# A nanobody against a DUF484 family protein

The target is a DUF484 family protein from Betaproteobacteria.

Target sequence: MDAKAVAEYLKQHPKFFEDYADVLAEIFVPHPHGGHAIPIAERQILTLRERNADLEGRLRELIANGRDNDAIGEKLHRSTLALFASPDLETTLAVLDHSLKEDFGVPDVAARLWGRVPERSYLPQLAATSSELREWADALAAPACGAEAPFESREWFDNGESLRSFAFLPLRTSHTFGVLALASGDPERYRAGIGTVYLVRLAELASMATARYLPPG

Starting nanobody, numbered sequentially along the chain: QVQLVESGGGLVQAGGSLRLSCAVSGRLSSTNIAGWFRQAPGKEREFVATIAWSSKDKLYADSVKGRFTISRDTAKNMVFLQMNSLKIEDTALYYCAVRVIDIYTGGYVISVSDYWGQGTQVTVSS

All structures and binding outcomes here are computational predictions, not measurements.

## CDR2 and the target's Y122 loop

Trial 1 combines S30K, L59F and G106N, and predicted binding is weaker. In CDR1, position 30 trades a hydrogen bond to the target's D97 for a glancing touch on H98. In CDR2, L59 lies against the target's Y122, L123 and L126, whereas phenylalanine meets S121 and Y122. The new N106 in CDR3 rests on the target's R78, but the binder's T31, I33 and I101 all lose some packing. No single change can be blamed.

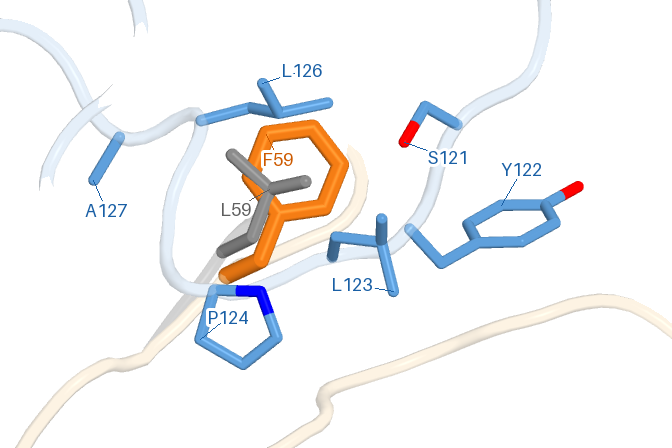
L59F beside the target's S121, Y122, L123 and L126, with the old side chain gray, the new one orange and target residues blue. Only one of the repeated predictions is pictured each time, with dashes for its possible hydrogen bonds; the description keeps to bonds found in a majority of the models.

## CDR3 and the target's A94–H98 helix

Trial 2, with S55R and I103S, comes out far behind in the prediction and yields no reliable complex. The binder's S55 only grazes the target's W156 and D158, while I103 in CDR3 covers A94, V95 and H98. Serine offers that partly hydrophobic patch little, although the bulky arginine may also contribute.

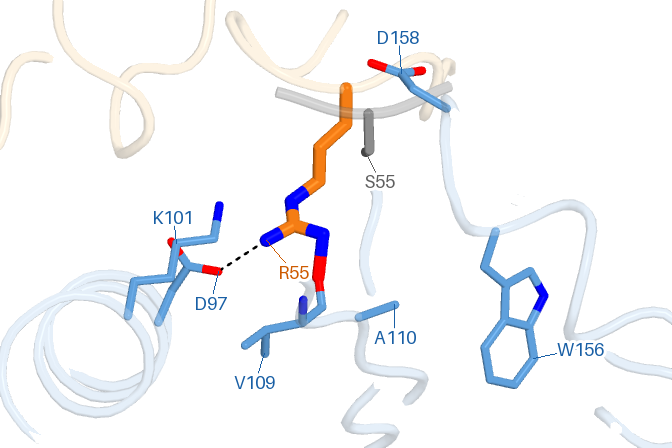
S55R with the target's D97, K101, W156 and D158.

Trial 3 makes I103T alone, which is predicted to be damaging. Again the binder cannot be placed with confidence. Threonine keeps isoleucine's branched shape but is shorter and carries a hydroxyl, so the target's A94 and V95 probably need a larger nonpolar partner.

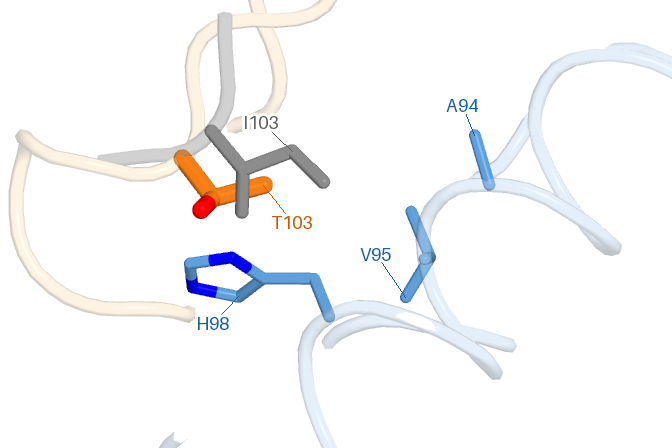
I103T with the target's A94, V95 and H98.

## Around CDR2

In trial 4, T50Q, S55K and G106R make predicted binding much weaker, with no dependable pose. In the current lead, still the starting design, T50 both rests against the target's Y122 and hydrogen-bonds to its backbone. Glutamine may be too long to do both, but long, positively charged side chains also replace two small residues at the edge of the interface.

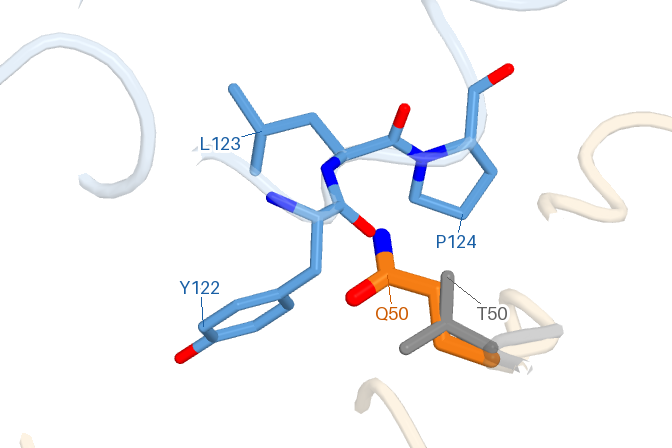
T50Q with the target's Y122, L123 and P124, the variant laid onto the earlier design's pose.

Trial 5 pairs I51R with L59M and comes out level in the prediction. Where I51 merely brushes the target's P124, arginine forms a salt bridge with D158. Methionine, flexible and nonpolar, keeps the target's Y122 and L126 and exchanges L123 for A127. The binder's K56 gains a backbone hydrogen bond to D158, while its A52 leaves P124. Gains and losses may cancel, and neither change is kept.

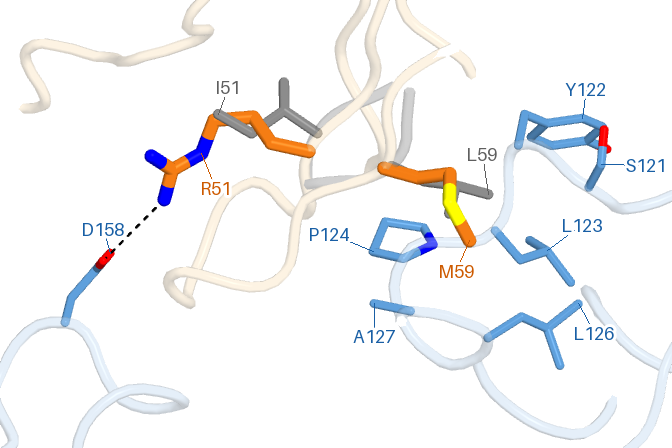
L59M and I51R with the target's Y122, P124, L126, A127 and D158.

Trial 6 brings T31R, S55V and L59T, a set predicted to be severely damaging. No trustworthy complex emerges. The binder's T31 normally sits against the target's A94, where arginine could be crowded, and threonine at 59 offers the Y122 loop less nonpolar surface than leucine. Either is plausible, and the valine cannot be excluded.

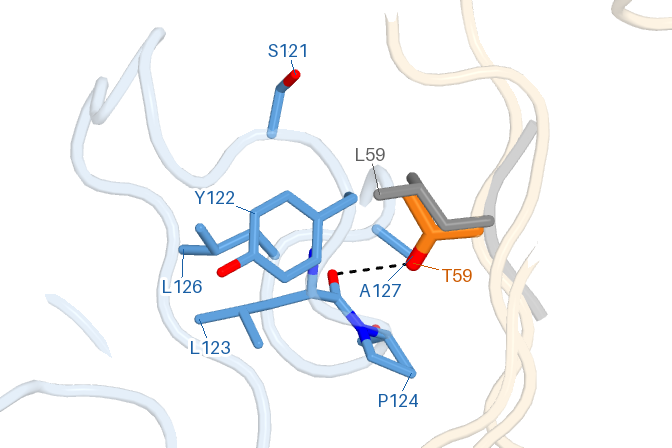
L59T with the target's Y122, L123 and L126.

## CDR3 and its partners

With A52N, I103N and I110G, trial 7 falls far behind in the prediction and has no convincing pose. All three replace nonpolar side chains that meet the target: A52 on its P124, I103 on its A94–H98 patch, and I110 on its S86, T91 and V95. Asparagine is polar and glycine has no side chain, so lost hydrophobic packing is a likely cause.

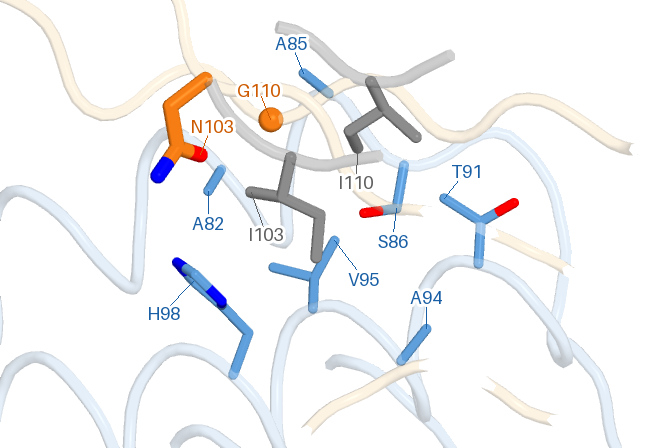
I110G and I103N with the target's S86, T91, A94, V95 and H98.

Trial 8 tests S113F, which is predicted to be tolerated but brings no gain. Neither residue at this CDR3 position makes lasting contact with the target, so the ring has no apparent partner there. The current lead stays.

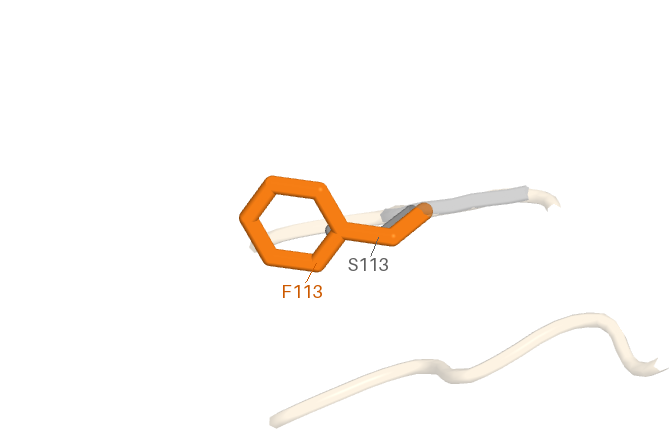
S113F, with no target residue close enough to be drawn.

## The charged contacts

Predicted binding is much weaker with D57Y and R99P in trial 9, and the pose becomes uncertain. In CDR2, D57 forms a salt bridge with the target's R112 and lies against P124. In CDR3, R99 pairs with the target's E90 and hydrogen-bonds to Y122. Neither replacement is charged, and proline also constrains the backbone, but their effects cannot be separated.

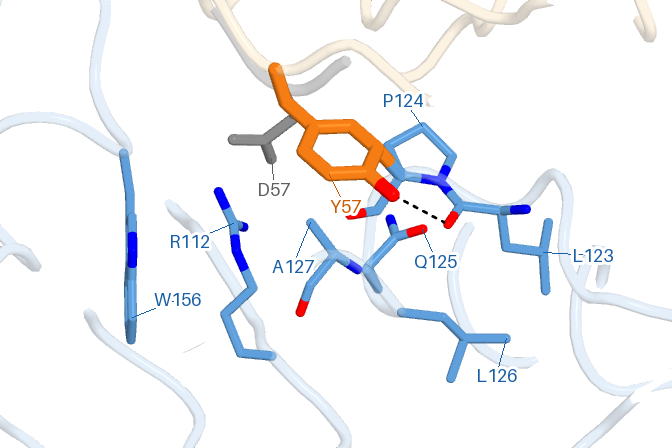
D57Y with the target's R112, P124 and W156.

Predicted binding is stronger with D57S, Y104E and S113Y in trial 10. Serine at 57 still meets the target's P124 and holds R112 through a hydrogen bond, so the salt bridge is evidently dispensable here. The binder's S30 and S54 both pick up the target's K101. Positions 104 and 113 have no persistent target contact before or after, yet may act indirectly, so the credit belongs to the set. All three enter the current lead.

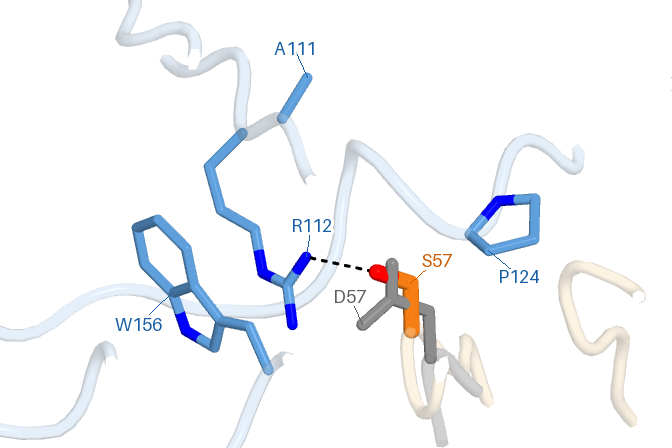
D57S with the target's A111, R112, P124 and W156.

## CDR1

Trial 11 makes T31N, and predicted binding is essentially unchanged. Asparagine rests on the target's A94 as threonine does, though the binder's S30 slips off K101. This site appears to accept either modest polar side chain, and T31 is retained.

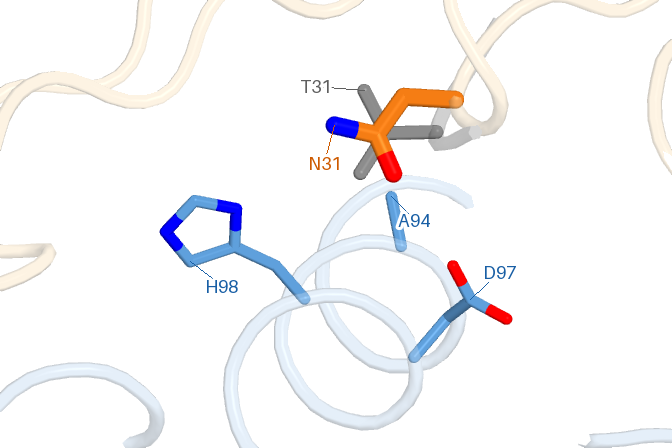
T31N with the target's A94, D97 and H98.

Next door, N32S in trial 12 comes out ahead in the prediction and joins the current lead. Neither residue touches the target consistently. The binder's S30 actually loses its contacts with the target's D97 and K101, and its K56 loses a backbone hydrogen bond to W156. The contacts do not explain the gain; an effect on CDR1's own shape is one possibility.

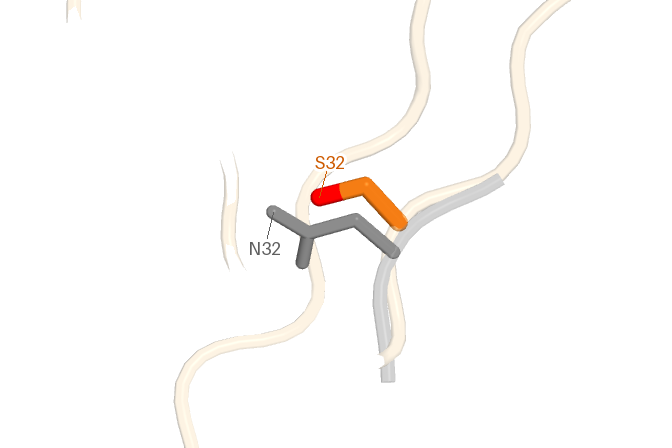
N32S, with no target residue near enough to be drawn.

## The nonpolar contacts

Trial 13 combines L59F, I101S and I103H, which are predicted to be highly damaging. The binder has no credible placement. In the current lead, I101 lies on the target's E90 and A94, and I103 on V95 and H98. Making both polar probably undermines CDR3's hold on the helix, with phenylalanine's share unknown.

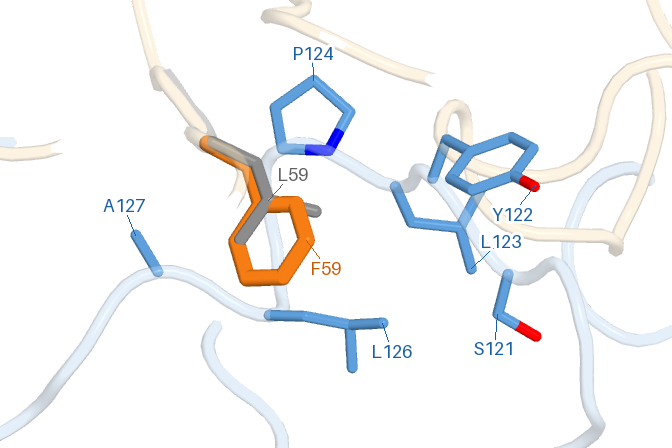
L59F with the target's Y122, L123 and L126, the variant laid onto the earlier design's pose.

T31L, S54E and Y108F leave trial 14 far behind in the prediction, without a reliable complex. Leucine adds bulk against the target's A94, and glutamate puts a charge near both its K101 and its D158, which S54 only skims. Phenylalanine keeps the ring that meets the target's L81 but drops the hydroxyl. The earlier contacts do not single out a cause.

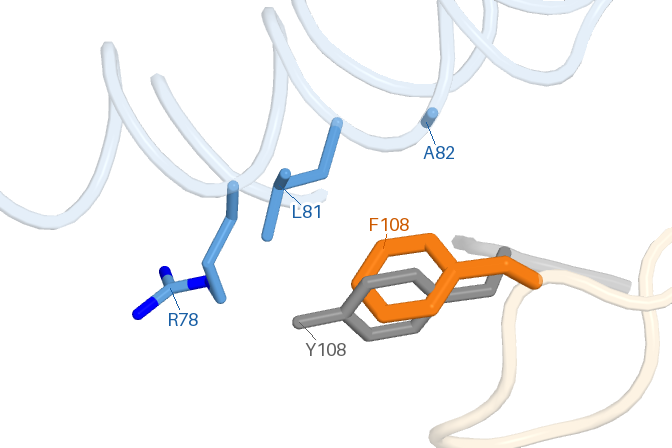
Y108F with the target's R78, L81 and A82.

Trial 15 makes L59G alone, and predicted binding is much weaker. Leucine's packing on the target's Y122, L123 and L126 dwindles to faint contact with Y122 and P124, and the pose shifts. The binder's T50 loses its hydrogen bond to the Y122 backbone, T31 leaves A94, and I33 leaves P124. Although its R99 gains a salt bridge with the target's D88 and its I101 reaches T91, these do not compensate. A sizeable aliphatic side chain at 59 seems to help seat the whole binder.

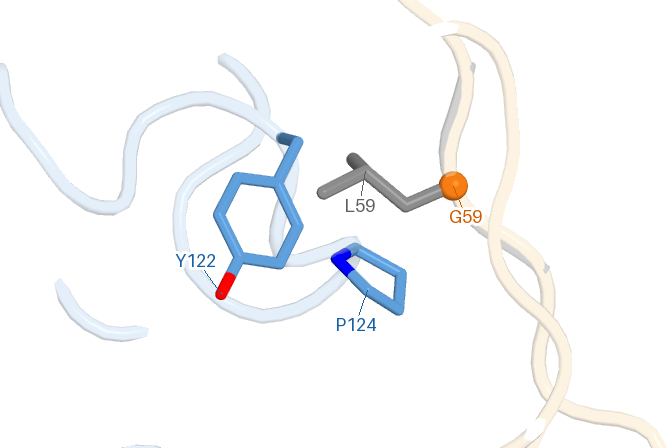
L59G with the target's Y122 and P124, the old binder laid onto the new pose.

## CDR2 and the target's W156–D158 loop

In trial 16, K56G and S111G are predicted to be advantageous, and both are kept. Lysine at 56 lies against the target's F157 and D158, whereas glycine hardly touches that loop. Its neighbors engage instead: S55 forms a backbone-to-backbone hydrogen bond with the target's D158, and S57 bonds to the backbone of W156. The binder's L59 takes up P124 as S57 leaves it, but gives up L126, and its F37 loses Y122. Glycine's flexibility may let CDR2 settle against the target's backbone, though S111G, with no stable target contact, could also contribute.

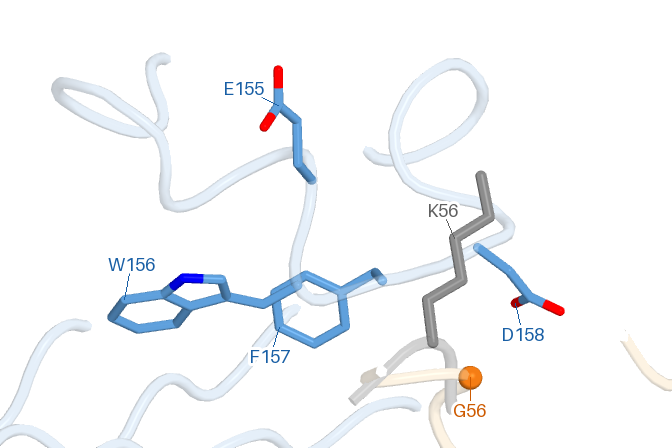
K56G with the target's E155, W156, F157 and D158.

## What this target wants

The best design overall comes from trial 16 and carries N32S, K56G, D57S, Y104E, S111G and S113Y. It comes out far ahead of the start in the prediction, with a moderately confident interface.

Final sequence: QVQLVESGGGLVQAGGSLRLSCAVSGRLSSTSIAGWFRQAPGKEREFVATIAWSSGSKLYADSVKGRFTISRDTAKNMVFLQMNSLKIEDTALYYCAVRVIDIETGGYVIGVYDYWGQGTQVTVSS

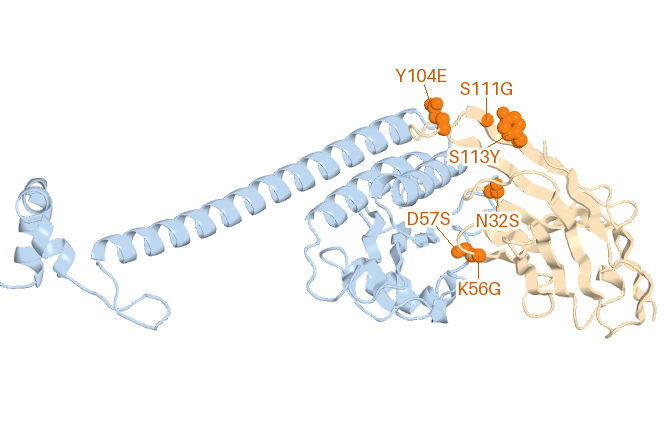
The final complex, with the target pale blue, the binder pale orange and the side chains that differ from the start as orange spheres.

The predictions favor substantial aliphatic side chains at two binder positions: L59 on the target's Y122 loop and I103 on its A94, V95 and H98. Single changes support both, and methionine at 59 is tolerated alongside I51R.

Other contacts persist but are not tested individually. The binder's T50 holds the target's Y122 backbone, F47 meets the same residue, and I33 and A52 lie on P124. Its R99 and framework R72 pair with the target's E90 and D158, while I101 and Y108 rest on the helices.

Facing the target's W156–D158 loop, the predictions favor small residues and hydrogen bonds to the backbone, as with the binder's S55, G56 and S57. They also prefer serine to asparagine at binder position 32, for reasons the contacts leave open.

What they disfavor most clearly is removing the side chain at binder position 59 or putting a polar one at 103. Larger residues at 55 and losing R99 also warrant caution, though those appear only alongside other changes.